# A nanobody against a YdhG-like protein, swap by swap

Target, a YdhG-like domain-containing protein (possibly one domain of it): MAATPISVDAYLAEQPEATRAVLQRIRETIHRVLPETGEKISYAIPAVTLDGRAFMSFAGWKAHVSVYPVPEGDEAFDRAVEPYRSGRGTLKFPLGEPIPYDLIAQAAVRLAERERDR

Starting nanobody (VHH): QVQLAESGGGLVQPGGSLRLSCSASGGTDDILLMGWYRQAPGKQRELVASILIEDADKTNYADSVKGRFTISRDNVEKRVYLEMNNLKPEDTAVYYCNAPIFFREYWGQGTQVTVSS

The site spans target strands carrying I45, A54 to S57, Y68 and K92, and loops carrying Y43, W61 and R88 to T90. The nanobody meets it mainly through its binding loops, CDR1, CDR2 and CDR3. Numbering runs sequentially along each chain rather than by an antibody scheme, and every swap is made in the binder.

All structures and binding outcomes here come from a model, not from measurement. Each trial is built on the running best, initially the starting nanobody, and compared with it.

## CDR3 and the target's Y43

Trial 1. Binder E105 hydrogen-bonds to the target's Y43 and rests against it. What does E105Q do?

Prediction: The swap is expected to reduce affinity, and the model cannot place the variant reliably. Glutamine keeps the shape of glutamate but lacks its charge, so it may be a weaker partner for the tyrosine hydroxyl.

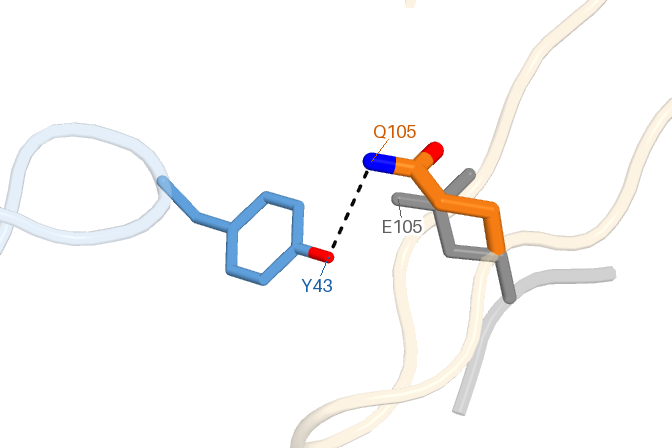
E105Q beside target Y43, with the old side chain gray, the new one orange and the target blue. The close-ups each come from a single predicted structure, whose polar contacts are dashed; the description keeps to bonds found in a majority of the models.

Trial 2. Binder P100 also lies against target Y43. How does P100R fare?

Prediction: Arginine is expected to reduce affinity, with no dependable binding pose. Proline probably offers the aromatic ring a compact surface while stiffening CDR3, and a long, flexible, charged side chain does neither.

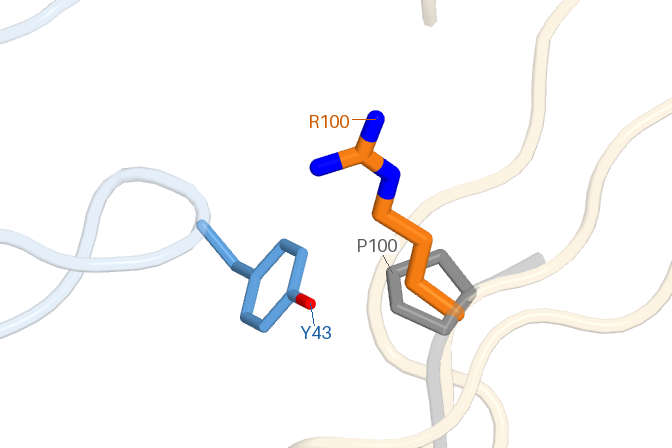
P100R and target Y43.

## The aromatic surfaces and the R88 to T90 loop

Trial 3. Binder L52 touches target W61, binder F102 meets target Y68, P69 and G89, and binder F103 covers target A54, F55 and M56. What follows from L52G, F102Y and F103L together?

Prediction: The set is expected to reduce affinity, and its placement is uncertain. It removes a side chain, adds a hydroxyl and trades away a ring, all at largely nonpolar contacts. This trial cannot separate those effects.

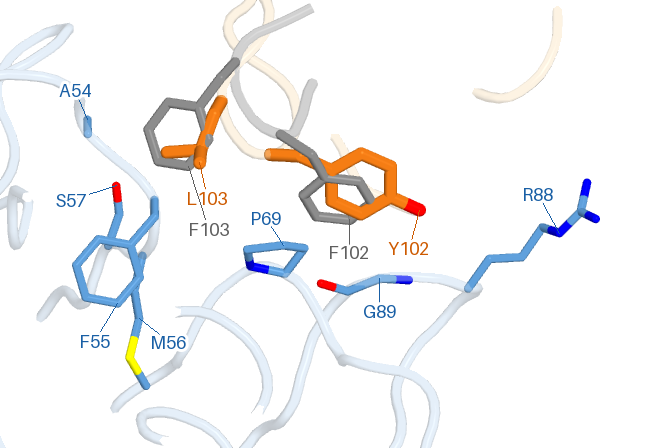
F103L and F102Y with target A54 to S57, P69, R88 and G89.

Trial 4. Binder D30 hydrogen-bonds to the backbone of target R88 and G89, and to T90. What happens with D30T?

Prediction: Affinity is expected to fall, and no clear pose emerges. A carboxylate can accept hydrogen bonds from neighboring backbone NH groups at once, which threonine's neutral hydroxyl probably cannot match.

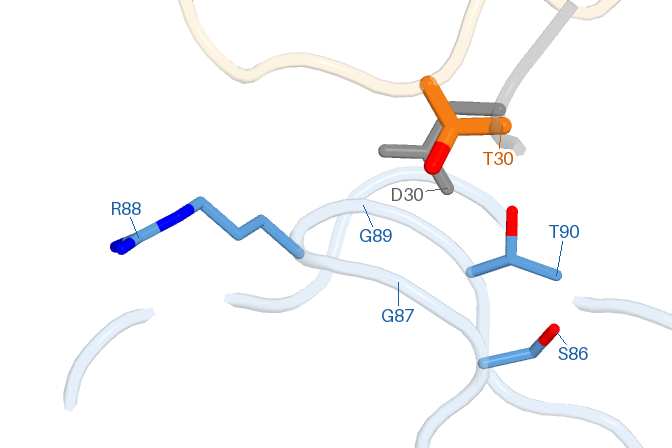
D30T beside the target loop from S86 to T90.

Trial 5. Binder D30 holds that target loop, P100 touches target Y43, and F103 covers target A54 to M56. How do D30Y, P100T and F103Y do together?

Prediction: The combination is expected to reduce affinity and leaves the binding mode unresolved. Losing the carboxylate, loosening CDR3 or bringing a hydroxyl onto a nonpolar patch could each contribute.

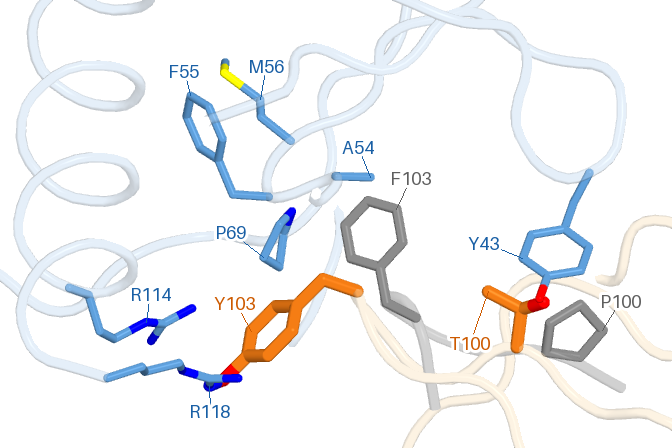
F103Y and P100T with target Y43, A54 to M56 and P69.

Trial 6. D30E lengthens the binder acid that bonds to target R88, G89 and T90. What is the effect?

Prediction: The longer acid is expected to reduce affinity, and the model finds no trustworthy pose. Charge alone is apparently not enough, since an extra methylene may carry the carboxylate past its backbone partners.

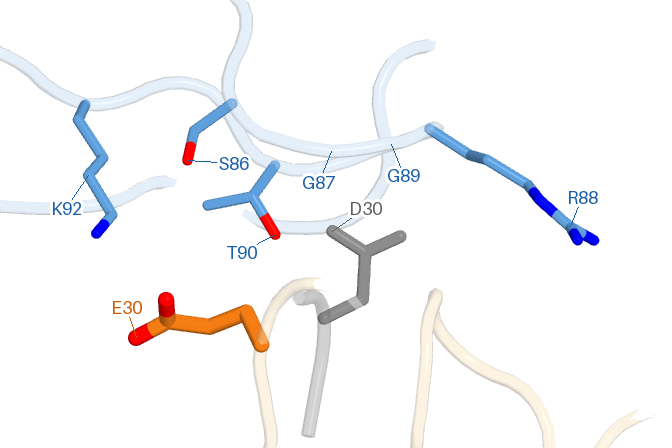
D30E, laid onto the earlier design's pose, with target S86 to T90 and K92.

Trial 7. D30R reverses the binder's charge at those same hydrogen bonds. How does it compare?

Prediction: It is expected to reduce affinity, with no credible placement on the target. Arginine donates hydrogen bonds where this loop seems to need an acceptor, and it brings positive charge toward target R88 and K92.

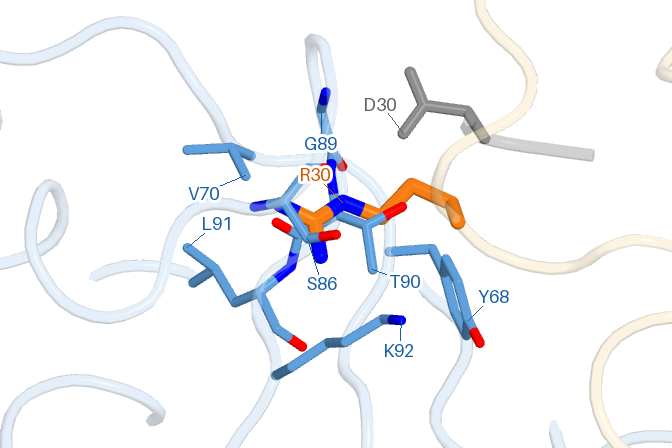
D30R, laid onto the earlier design's pose, with target Y68, S86 and G89 to K92.

Trial 8. P100F puts an aromatic ring where the binder's proline touches target Y43. What results?

Prediction: Lower affinity is expected, and the pose is in doubt. Aromatic rings can stack, but with both arginine and phenylalanine faring worse, proline's small size or backbone constraint probably matters more.

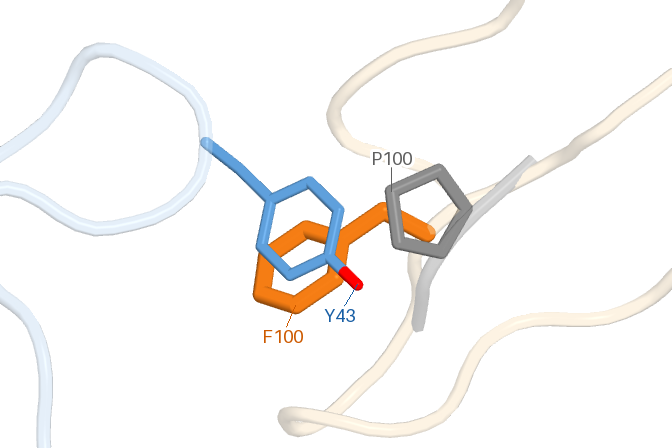
P100F and target Y43.

Trial 9. Binder F102 nestles against target Y68, P69 and G89. What does F102S do?

Prediction: Serine is expected to reduce affinity, and the complex is not modelled with confidence. Tyrosine, proline and glycine offer surfaces that suit a flat ring, and a small polar side chain likely leaves them uncovered.

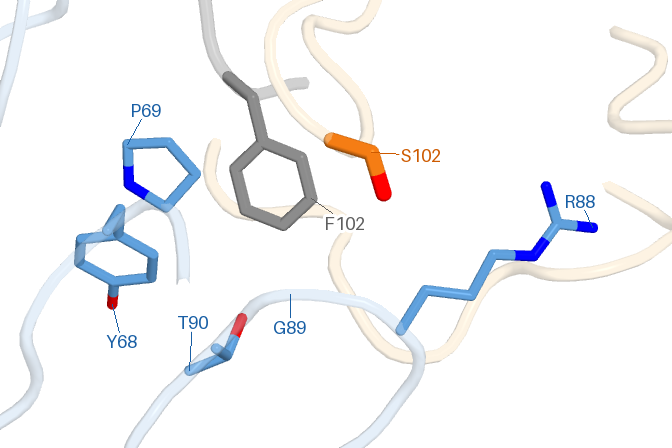
F102S, laid onto the earlier design's pose, with target Y68, P69 and R88 to T90.

Trial 10. Binder F103 sits on target A54, F55 and M56. How does F103E fare?

Prediction: This swap is expected to reduce affinity and yields no reliable pose. Burying a carboxylate on a mostly nonpolar strand would probably strip away its water with little in return.

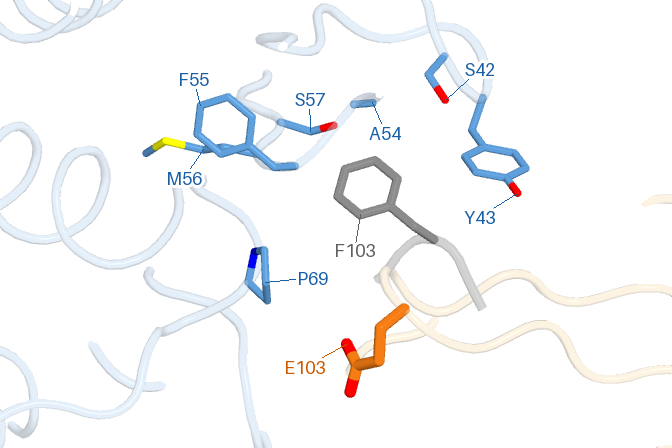
F103E, laid onto the earlier design's pose, with target Y43, A54 to S57 and P69.

Trial 11. Binder L52 leans on target W61. What does L52G do by itself?

Prediction: Glycine is expected to reduce affinity, leaving the nanobody's position unsettled. It offers the tryptophan no side chain and may loosen CDR2. This swap could account for trial 3, though that does not clear the other swaps made there.

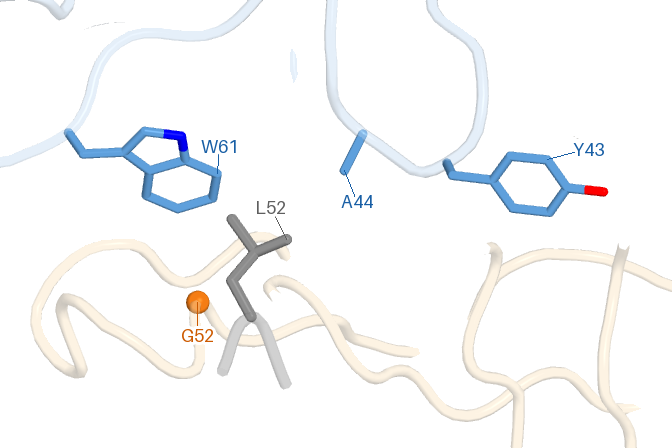
L52G with target Y43, A44 and W61.

## Around the target's Y43 and I45

Trial 12. E105D shortens the binder acid that touches and hydrogen-bonds to target Y43. What is the effect?

Prediction: Aspartate is expected to enhance affinity, and E105D joins the running best. Both interactions with Y43 persist, so the contacts alone do not explain the gain. Taken with E105Q, it suggests that the negative charge is useful and that a shorter side chain holds it in place with less freedom to lose.

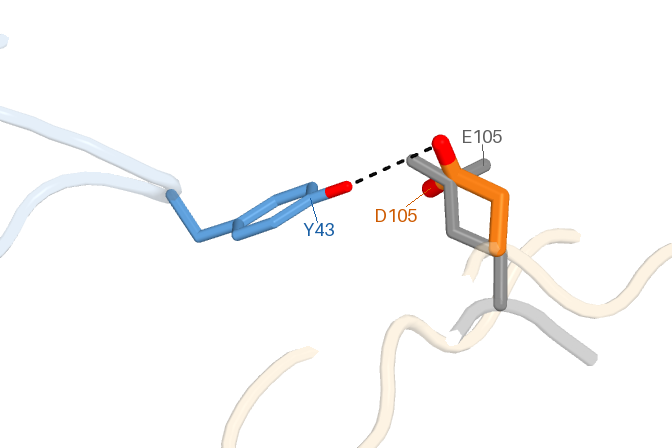
E105D and target Y43.

Trial 13. Binder D30 bonds to target R88 to T90 and now also rests on R88, while binder L52 touches target W61 and P100 touches target Y43. What comes of D30Q, L52V and P100Y?

Prediction: Together they are expected to reduce affinity sharply, and no convincing pose remains. The results at positions 30 and 100 fit earlier trials, but the share of each swap is unknown.

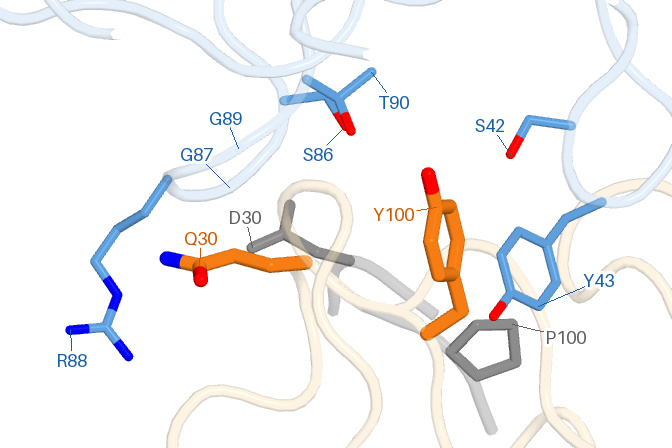
D30Q and P100Y with target S42, Y43 and S86 to T90.

Trial 14. Binder L32 lies against target I45, W61 and Y68. How does L32I compare?

Prediction: The isomer is expected to enhance affinity, so the running best now carries E105D and L32I. I32 keeps I45 and Y68 but lets go of W61, so added contact is not the explanation. Branching nearer the backbone may steady CDR1 or ease the fit.

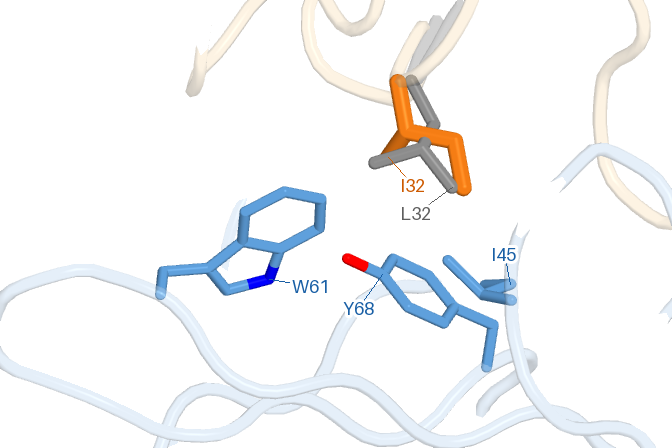
L32I among target I45, W61 and Y68.

## CDR2, the target's N-terminus and the central strand

Trial 15. Binder T59 only grazes target A3. What happens with T59D?

Prediction: Affinity is expected to stay about the same, and the swap is not kept. D59 grazes A3 just as lightly, and its charge probably remains in solvent.

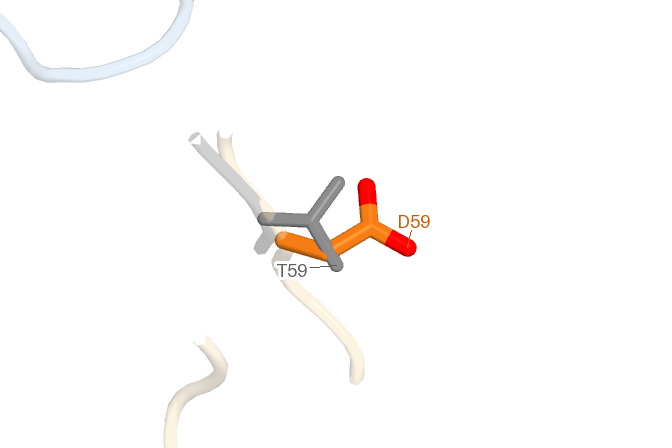
T59D, with no target residue close enough to be drawn.

Trial 16. In the running best, binder F103 touches target Y43 as well as A54, F55 and M56. What does F103Q do?

Prediction: Glutamine is expected to reduce affinity greatly. Q103 hydrogen-bonds to target S42 and S57 and still touches Y43 and A54, but it loses F55 and M56. As with F103E, a polar group seems a poor exchange for the ring, even when it finds partners.

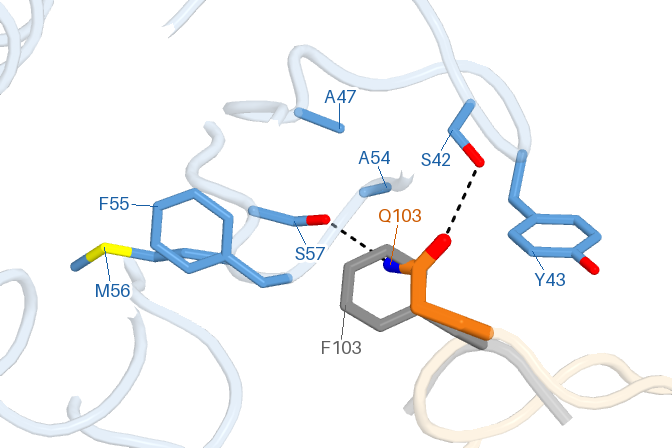
F103Q with target S42, Y43 and A54 to S57.

Trial 17. Binder L52 makes its contact with target W61. How does L52F fare?

Prediction: Phenylalanine is expected to enhance affinity, and L52F is carried forward with E105D and L32I. F52 keeps W61 and reaches target A44 and I45. Elsewhere, binder I32 gives up I45, and binder N60 settles against target A3. Given the result with glycine, the ring probably fills a nonpolar space that leucine only partly occupies.

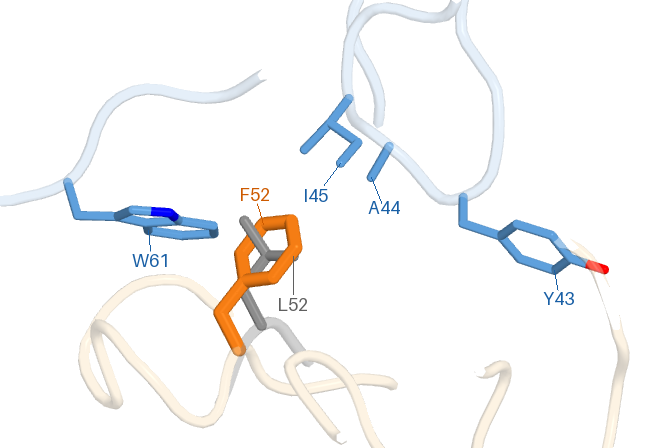
L52F with target Y43, A44, I45 and W61.

Trial 18. Binder I32 touches target Y68, binder D55 touches target W61, and binder D57 has no lasting contact. What follows from I32W, D55I and D57Q?

Prediction: A large reduction in affinity is expected. W32 meets target Y43 and Y68, I55 stays on W61, and Q57 remains free, but the whole pose moves. Binder D29 trades target G87 for packing and a salt bridge with R88, and binder F52 reaches Y68. Binder D30 loses G87 and its hydrogen bond to the R88 backbone. The bulky tryptophan may push CDR1 out of register, although no swap is tested alone.

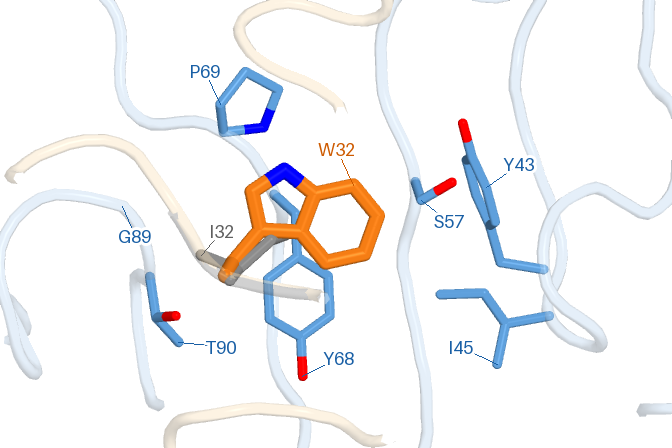
I32W, with the old binder laid onto the new pose, among target Y43, I45, Y68 and G89.

Trial 19. Binder A56, D57 and T59 make no sustained contact with the target in the running best. What do A56G, D57G and T59W do together?

Prediction: They are expected to enhance affinity, and all are kept. W59 lies against target M1, while G56 and G57 brush target K62 and W61 respectively. Binder D55 gains a backbone-to-backbone hydrogen bond with K62, and binder K58 meets target A2. The glycines may let CDR2 bend closer while tryptophan covers the methionine, but the credit belongs to the set.

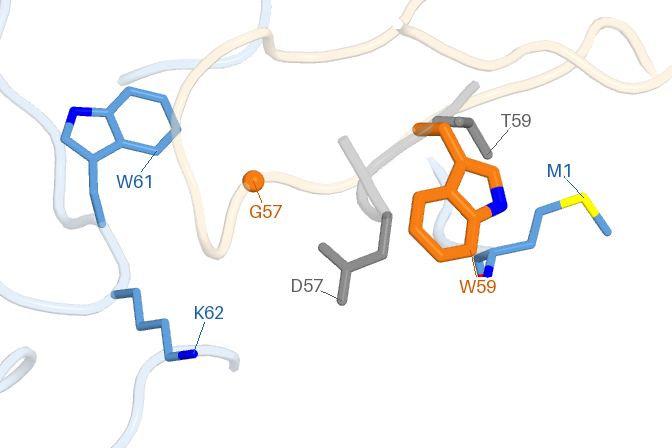
T59W and D57G with target M1, W61 and K62.

## The whole interface

The best design overall carries L32I, L52F, A56G, D57G, T59W and E105D. Its interface is modelled with confidence, and it is expected to bind far more strongly than the start.

Its sequence: QVQLAESGGGLVQPGGSLRLSCSASGGTDDIILMGWYRQAPGKQRELVASIFIEDGGKWNYADSVKGRFTISRDNVEKRVYLEMNNLKPEDTAVYYCNAPIFFRDYWGQGTQVTVSS

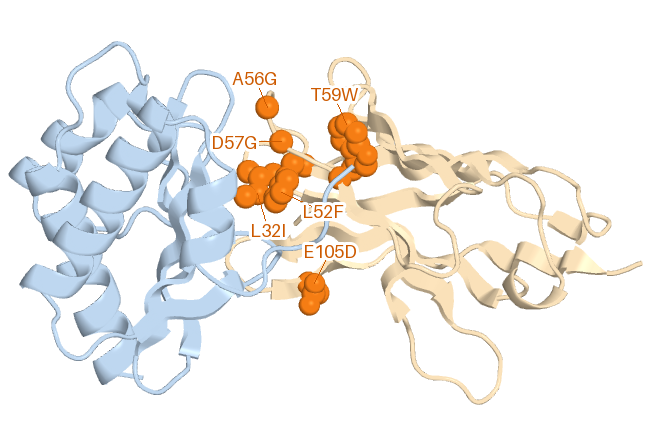
The final complex, with the target pale blue, the binder pale orange and the side chains that differ from the start as orange spheres.

## What this target wants

The predictions favor short acids at binder positions 30 and 105, facing the target's R88 to T90 loop and Y43. They favor proline at 100, also against Y43, and phenylalanines at 102 and 103, covering target Y68 and P69 and the strand from A54 to S57. A phenylalanine at 52 suits target A44, I45 and W61, and isoleucine is preferred to leucine at 32, beside Y68.

Glycines at binder 56 and 57 with tryptophan at 59 are favored as a group, with CDR2 reaching target K62 and the N-terminus. Binder E54's salt bridge to target K92 and N60's hydrogen bond to target T4 appear in both the starting and final models, but neither is tested.

The predictions argue against lengthening or replacing the aspartate at 30, neutralizing 105, putting large side chains at 100, emptying 52, or exchanging the rings at 102 and 103 for polar, nonaromatic side chains. Tryptophan at 32 is suspect, though seen only in combination. New hydrogen bonds or salt bridges do not ensure a predicted gain when they come at the cost of nonpolar packing or the grip on the target's backbone.